# Mutating a nanobody against a DUF551 protein from Hallerella succinigenes

The surface covered by the starting nanobody was built mostly from loops, rich in aspartate and glutamate, with hydrophobic side chains and exposed backbone among the charges. It belongs to a DUF551 domain-containing protein from Hallerella succinigenes, of which the sequence shown may be one domain.

Target: MKHETRNIADLSRIPTCSEFARLKQELESLRAKLPKWHRCDEPDDDGFVDLPPESGCYFAQYETTWADGVTKSYCDSLEFDEDACDWPQLTNHCRVIQWCENPTPPEE

Starting nanobody: QVQLQESGGGLVQAGGSLRLSCAASGSISGIVYRTWYRQAPGKQREWVATMVGGRQLFYASSVEGRFTLSRDNAKNTVYLQMNSLKPEDTAVYYCNLRRKDVDYWGQGTQVTVSS

Predicted complex (target, then binder):
Amino acid sequence: MKHETRNIADLSRIPTCSEFARLKQELESLRAKLPKWHRCDEPDDDGFVDLPPESGCYFAQYETTWADGVTKSYCDSLEFDEDACDWPQLTNHCRVIQWCENPTPPEE
Amino acid sequence: QVQLQESGGGLVQAGGSLRLSCAASGSISGIVYRTWYRQAPGKQREWVATMVGGRQLFYASSVEGRFTLSRDNAKNTVYLQMNSLKPEDTAVYYCNLRRKDVDYWGQGTQVTVSS
């Protein structure tokens, strides 16, 4: 495949509008690949919480309050059960703050 | 296929207590939200309290510390214990049970708090 490389001998040049547009499009494409975090520690004004729509494994930030009263934050891949609307691996001392989709392997 | 019957409303003096009940008939398998709403005359319906799944409890800031949501699975019943009632709590209270895509409403029970 043939490609041309522009000669950039003049360092005073600024990117063209089309070069800027391509870079902006590439940035947006990369940003779209980042996982979107969903907060689930407070309901909306109608009482709904943003929980996973289906059972599966999700990356989640959660807090655990230990016996000495200290609360610590953790991140882990947790299983969500849509029928129980809960995270069965966690105890009553845990609270999920937010979650996101796990990355999918590219072989789909 | 789920029918809800609310009870426990009435007239109470400020500072008093009431316990609302919401009894469900039919299968409640798959219910993921158990919610109370209220609507005062001339106002929009307001969210009061929600149980998400079997144990996650949330309350509107106006009722937190005074109201307690609970359930009895053997009786298919959801309760709202209302303590330290204020005239501002006067409203028709509605029970709502929700599966993933479908919800069910009761007809409401009147709570009136006199000063």

Numbering is sequential along each chain, with no antibody scheme applied. All structures were modelled, and every effect came from comparing predicted interfaces rather than from measurement.

At the start, binder Y33, Y37, W47, T50, F58 and R98 covered the target loop from D41 to V49. Binder V32, R55 and K100 met a second stretch, from target E82 to N92. Each candidate was built on and compared with the best design so far, called the parent.

## V32->T and V52->T

Combining V32->T in CDR1 with V52->T in CDR2 gave a poorer predicted binder. Binder T32 still lay against target C85, while position 52 lost a faint contact with target L51 and binder T50 settled against target G47. Threonine resembles valine in shape but carries a hydroxyl, and neither new hydroxyl found a partner on the target, which may explain the cost.

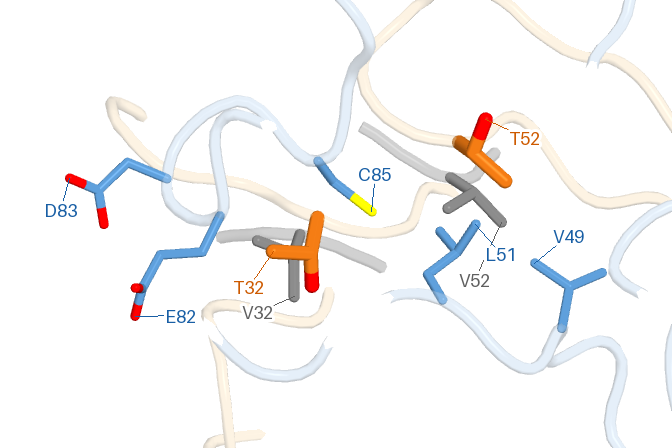
V32->T and V52->T near target V49, L51 and C85, with old side chains gray, new ones orange and target residues blue. Dashes in these pictures mark polar contacts in a single prediction; the text follows the consensus of the predictions, so the two can differ.

## F58->L and K100->R

With F58->L in CDR2 and K100->R in CDR3, computed binding went down. Binder F58 had covered target D41, P43 and V49, and the smaller leucine missed V49. Binder R100 kept the salt bridge to target E82 and added a hydrogen bond to the backbone of target P53. Despite small gains elsewhere in CDR2, the missing ring was a plausible cause.

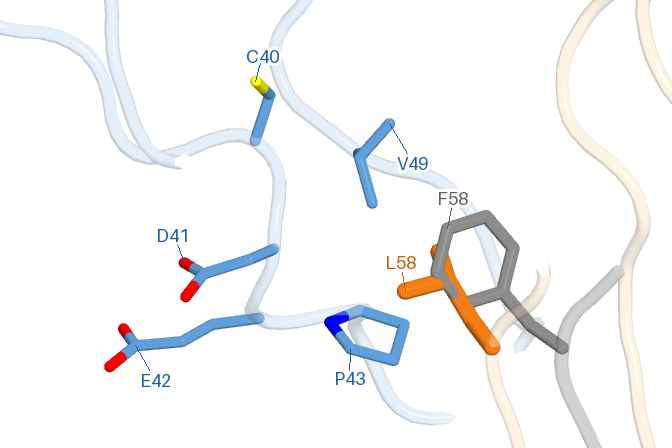
F58->L beside target D41, P43 and V49.

## F58->Y and R98->I

F58->Y, paired with R98->I in CDR3, left predicted binding about level. The tyrosine kept target P43 and V49 but lost D41, and the isoleucine rested on target F48 as the arginine had, suggesting that this contact needed no charge. Binder R55 moved against target N92, while binder T50 lost its hydrogen bond to the target G47 backbone. The starting design remained the parent.

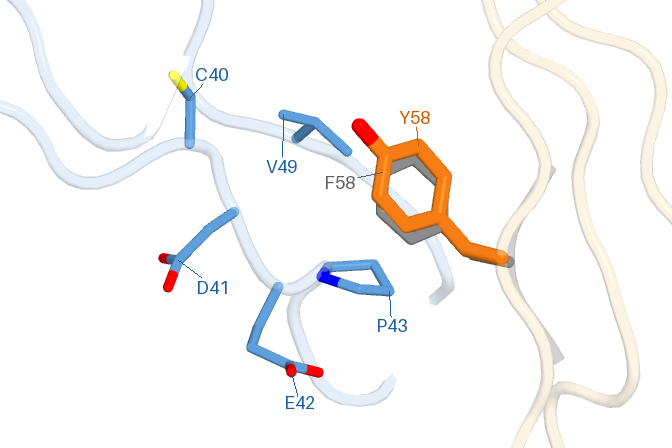
F58->Y beside target D41, P43 and V49.

## Y33->W and Q56->L

Y33->W in CDR1 and Q56->L in CDR2 made little difference to computed binding. The larger tryptophan spread over target F48, V49 and L51 but gave up the tyrosine's hydrogen bond to the V49 backbone, possibly an even trade. Binder position 56 only grazed the target before and after. Neither mutation was carried forward.

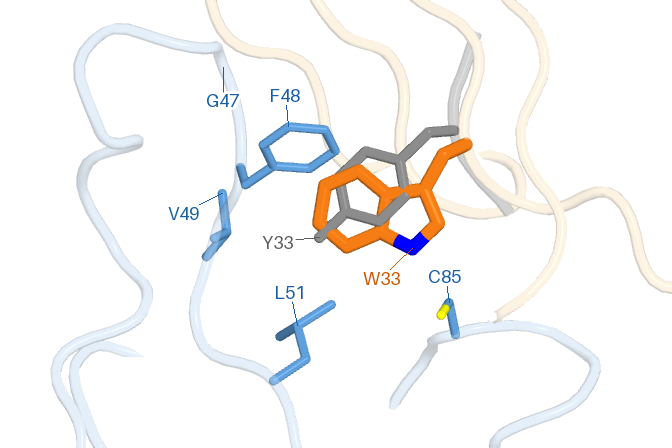
Y33->W beside target F48, V49 and L51.

## V32->Q, G53->A and Q56->Y

V32->Q in CDR1, with G53->A and Q56->Y in CDR2, produced a predicted gain. Binder Q32 kept the contact with target C85, and its longer, polar side chain hydrogen-bonded to the backbone of target E82 and D83. The new methyl of binder A53 turned a glancing contact into packing against target C85 and D86. Binder Y56 leaned on target D86 and R95 and hydrogen-bonded to D86, while binder K100 added a salt bridge to target D83. Any of the three could have contributed, and all entered the new parent.

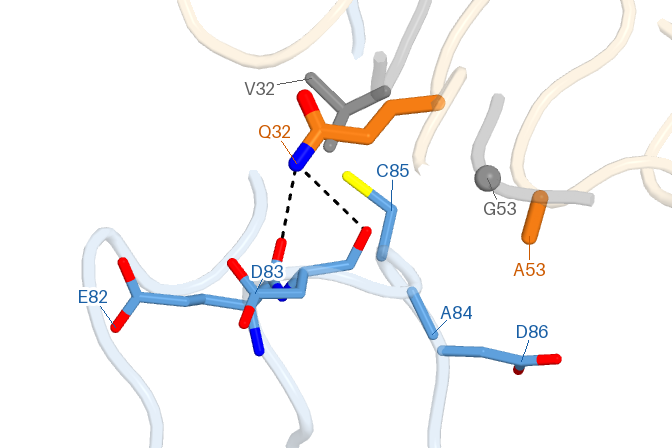
V32->Q and G53->A along target E82 to D86.

## Y33->G, R55->N and F58->L

The candidate carrying Y33->G, R55->N and F58->L was a far poorer predicted binder, and the model could not place it reliably. In the parent, binder Y33 and F58 had covered target F48, V49, D41 and P43, while R55 in CDR2 formed a salt bridge with target D86. Removing two rings and a charge probably weakened both halves of the site.

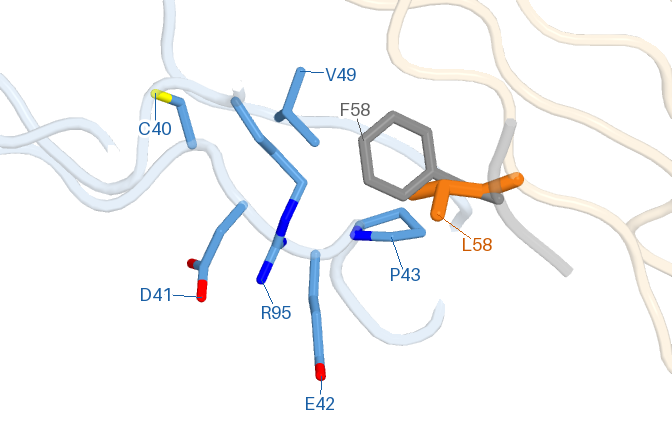
F58->L near target D41, P43, V49 and R95.

## Y33->S, R55->Y and F58->L

Y33->S, R55->Y and F58->L brought a large predicted loss, with no trustworthy binding mode. Serine offered little surface to cover target F48 and V49, and tyrosine, though long, had no positive charge for target D86. The cost could not be divided among the three mutations.

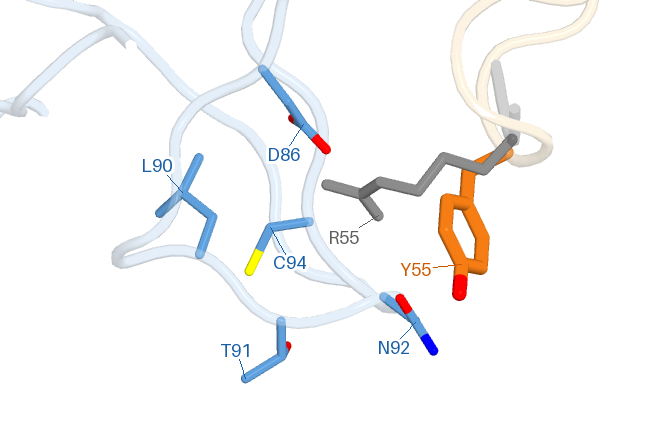
R55->Y near target D86, T91 and N92, with the variant laid onto the parent's pose.

## T50->I, V52->T and R55->E

Computed binding fell steeply with the CDR2 mutations T50->I, V52->T and R55->E, and the arrangement of the complex became uncertain. Isoleucine lacked the hydroxyl that suited binder T50 to the target G47 backbone, and threonine added polarity where binder V52 had met target V49. Glutamate replaced the partner of target D86 with a like charge, which would be expected to repel it.

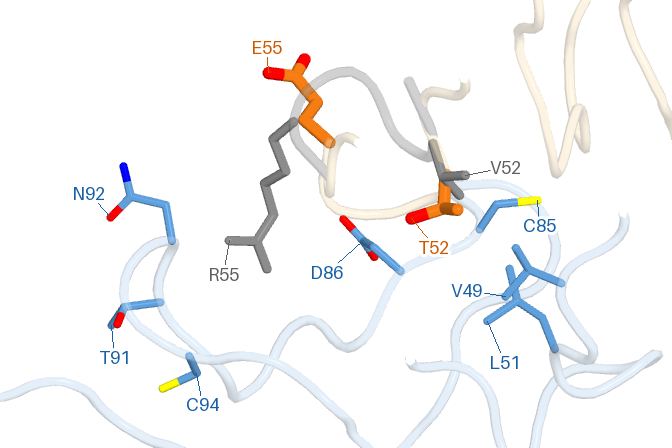
R55->E and V52->T near target V49, L51 and D86.

## G30->N, Q32->L and A53->P

G30->N and Q32->L in CDR1, together with A53->P, made a much poorer predicted binder that had no dependable placement. Binder G30 had only brushed target D83. Leucine could not reproduce the glutamine's hydrogen bonds to the target E82 and D83 backbone, and proline may have distorted CDR2 beside target C85 and D86.

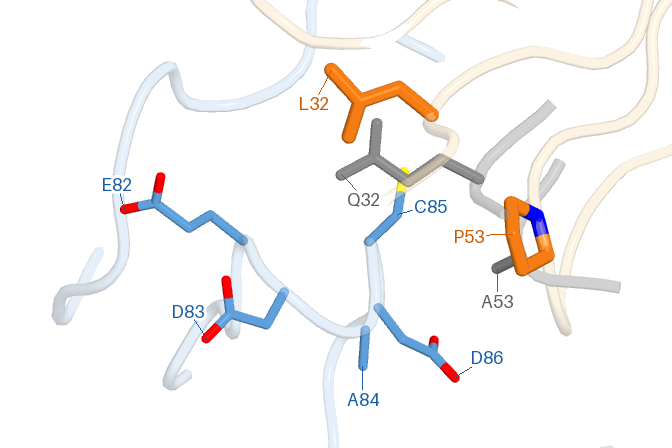
Q32->L and A53->P along target E82 to D86.

## I31->K, Y56->R and F58->V

For I31->K in CDR1 with Y56->R and F58->V, the predicted loss was large and the docking unresolved. Binder I31 had made no lasting contact, but the other mutations removed rings that lay on target D86 and R95 and on target D41, P43 and V49. Extra positive charge evidently did not compensate, even on this acidic surface.

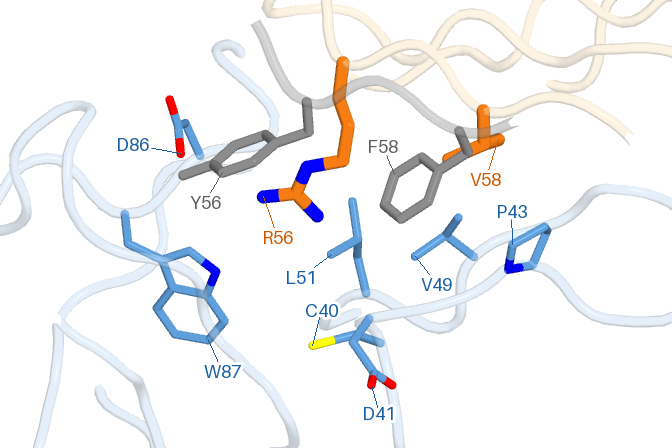
Y56->R and F58->V near target P43, V49 and D86.

## V52->Q and A53->N

V52->Q and A53->N sent computed binding sharply down. Binder N53 kept its packing and added hydrogen bonds to target D86 and the C85 backbone, whereas Q52 only skimmed target V49, against which the valine had sat. A polar group beside hydrophobic residues may have been costly, but the contacts did not explain so large a drop.

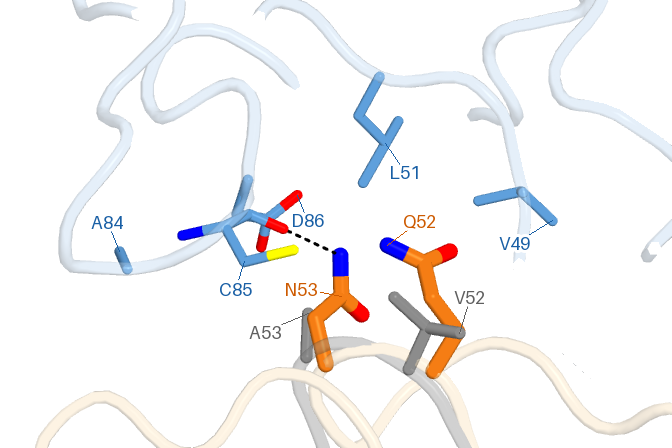
A53->N and V52->Q near target V49, C85 and D86.

## R55->Q and R98->F

A large predicted loss followed R55->Q and R98->F. Binder Q55 managed a hydrogen bond to target D86 but lost the arginine's salt bridge and its bond to the target T91 backbone. Binder F98 no longer held target F48, although isoleucine had done so earlier. Both losses probably mattered.

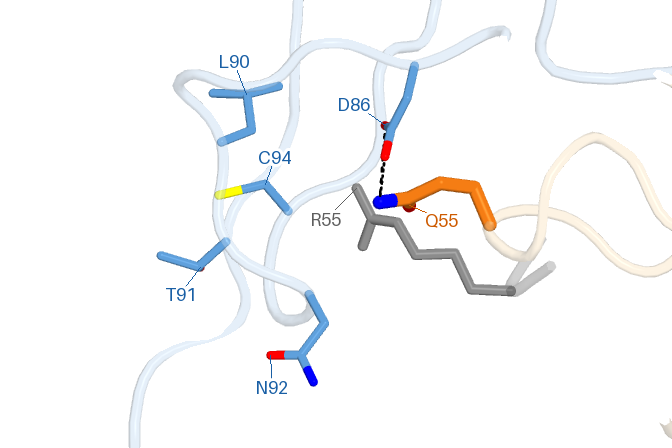
R55->Q beside target D86 and T91.

## I28->D and Y33->W

The CDR1 pair I28->D and Y33->W gave a better predicted binder. Binder W33 extended the tyrosine's coverage of target F48 and V49 to L51, and position 28 made no stable contact in either form. This parent's Y33 had no hydrogen bond to lose, which might explain the contrast with the earlier tryptophan candidate, though an indirect effect of D28 remained possible. Both mutations were carried forward.

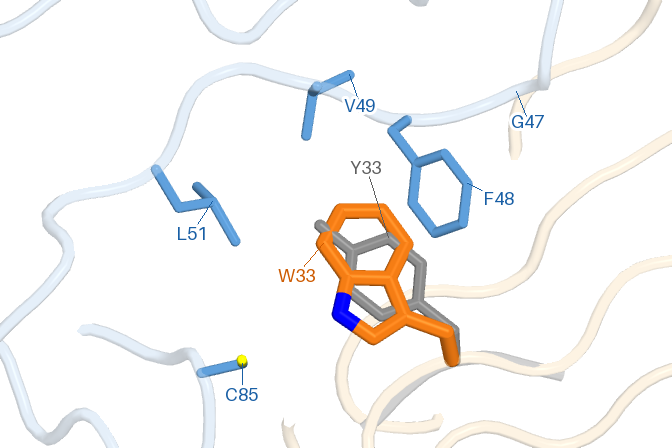
Y33->W next to target F48, V49 and L51.

## G54->K, K100->R and D101->S

G54->K in CDR2, with K100->R and D101->S in CDR3, lowered computed binding. Binder K54 just reached target N92, and position 101 stayed clear of the target. Binder R100 bridged to target E82 but lost D83. Binder R55 gained backbone hydrogen bonds to target W87 and C94, apparently too little to offset Y56 leaving target D86 and Q32 losing its bond to target D83.

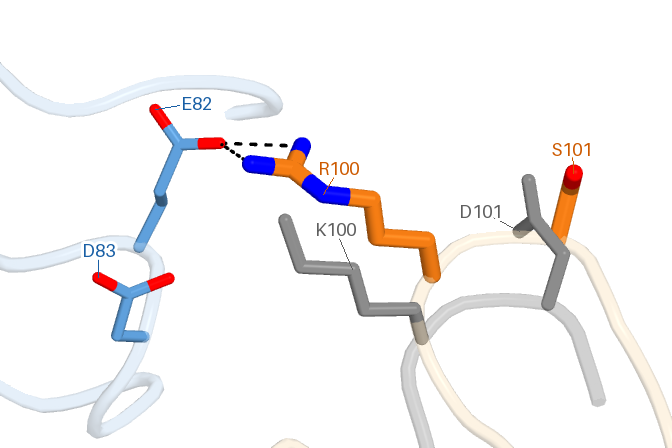
K100->R and D101->S with target E82 and D83.

## R34->I, G54->K and K100->R

With R34->I in CDR1, G54->K and K100->R, computed binding went up, and this candidate became the parent. Binder R100 retained salt bridges to both target E82 and D83, while K54 again only brushed target N92. Binder R55 gained packing against target D86 and a bond to the target W87 backbone. Binder Q32 traded its hydrogen bonds for contact with target A84, and Y56 lost its bond to target D86.

This candidate differed from the previous one only in having I34 and keeping D101. Neither position had a steady contact, so the difference was presumably indirect, perhaps through loop shape.

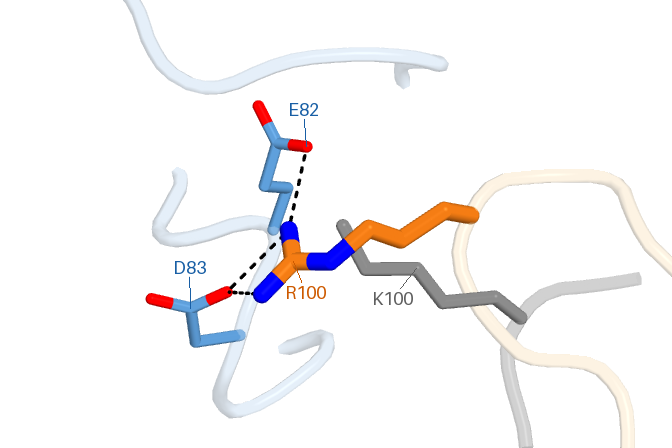
K100->R facing target E82 and D83.

## T35->H, R99->Y and D101->I

T35->H in CDR1, with R99->Y and D101->I in CDR3, yielded a far poorer predicted binder. Binder R99 had formed a salt bridge and a backbone hydrogen bond with target D83; tyrosine instead met target C85 and the E82 backbone. Binder R100 also lost D83. Binder H35 grazed target G47, and I101 lost a faint contact with target P53. New backbone bonds from binder R98 and R100 apparently could not make up for leaving D83 unpaired.

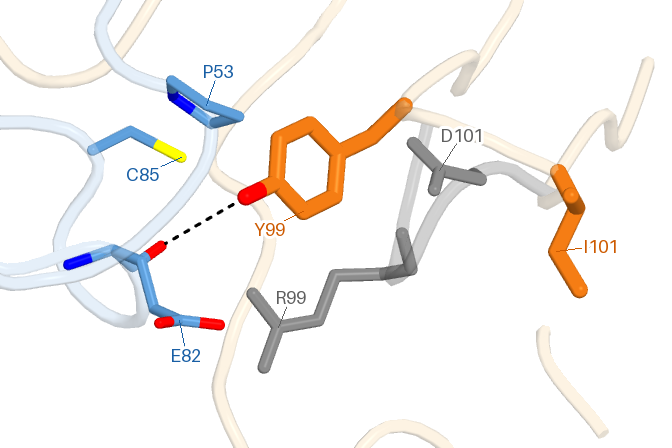
R99->Y and D101->I near target P53, E82 and C85, with the old binder laid onto the new pose.

## R55->I, Y56->F and F58->H

The CDR2 set R55->I, Y56->F and F58->H caused a steep predicted loss. In the parent, binder R55 had bridged to target D86, lain against target L90 and V96, and hydrogen-bonded to the backbone of target W87, T91 and C94. Isoleucine touched only target N92. Binder F56, lacking the hydroxyl, lost its bond to target W87 and shifted onto the patch F58 had covered. Binder H58 bonded to the target D41 backbone but lost V49. Dismantling the arginine's network was the likeliest cause, though it was not isolated.

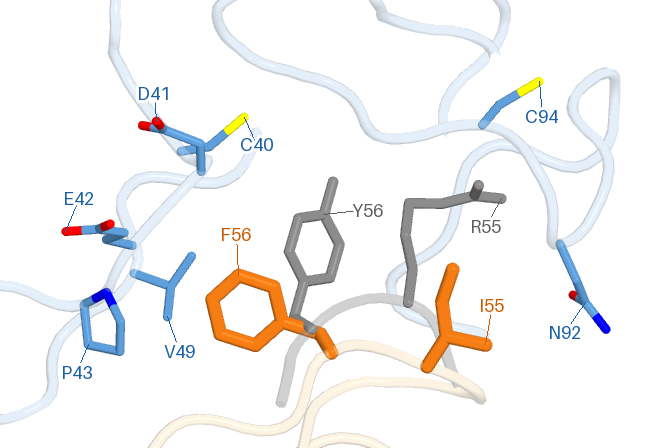
Y56->F and R55->I near target P43, V49, N92 and C94.

## The final design

The best design overall carried I28->D, V32->Q, Y33->W, R34->I, G53->A, G54->K, Q56->Y and K100->R. It was a far better predicted binder than the start, with a confidently modelled interface.

Final nanobody: QVQLQESGGGLVQAGGSLRLSCAASGSDSGIQWITWYRQAPGKQREWVATMVAKRYLFYASSVEGRFTLSRDNAKNTVYLQMNSLKPEDTAVYYCNLRRRDVDYWGQGTQVTVSS

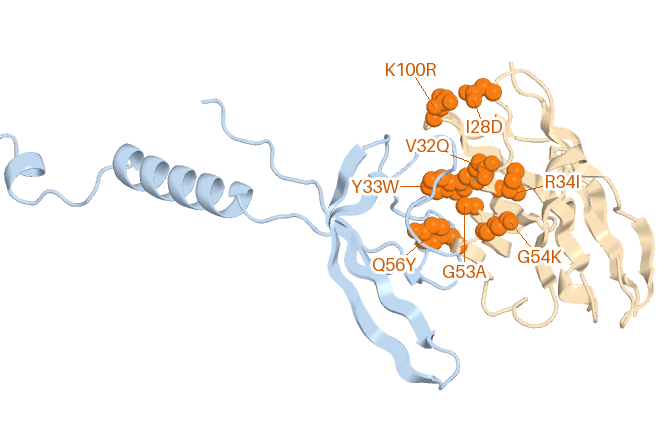
The final complex, with the target pale blue, the binder pale orange and side chains that differ from the start as orange spheres.

## What this target wants

Over the target loop from D41 to L51, the predictions favored large aromatics and hydrophobic packing: tryptophan or tyrosine at binder 33, phenylalanine or perhaps tyrosine at 58, and valine at 52. Binder Y37 and T50 hydrogen-bonded to the target backbone there, and framework W47 lay over target P43, D46 and G47.

On the acidic stretch, they favored arginine at binder 55 for target D86 and the nearby backbone, and positive side chains at 99 and 100 for target E82 and D83. Glutamine at binder 32, alanine at 53 and tyrosine at 56 filled the space between.

The predictions argued against replacing binder R55, shrinking 33 or 58, making 52 polar, or leaving target D83 without a charged partner. Since every candidate combined mutations, these preferences were inferred from recurring patterns and contacts, and none was tested alone.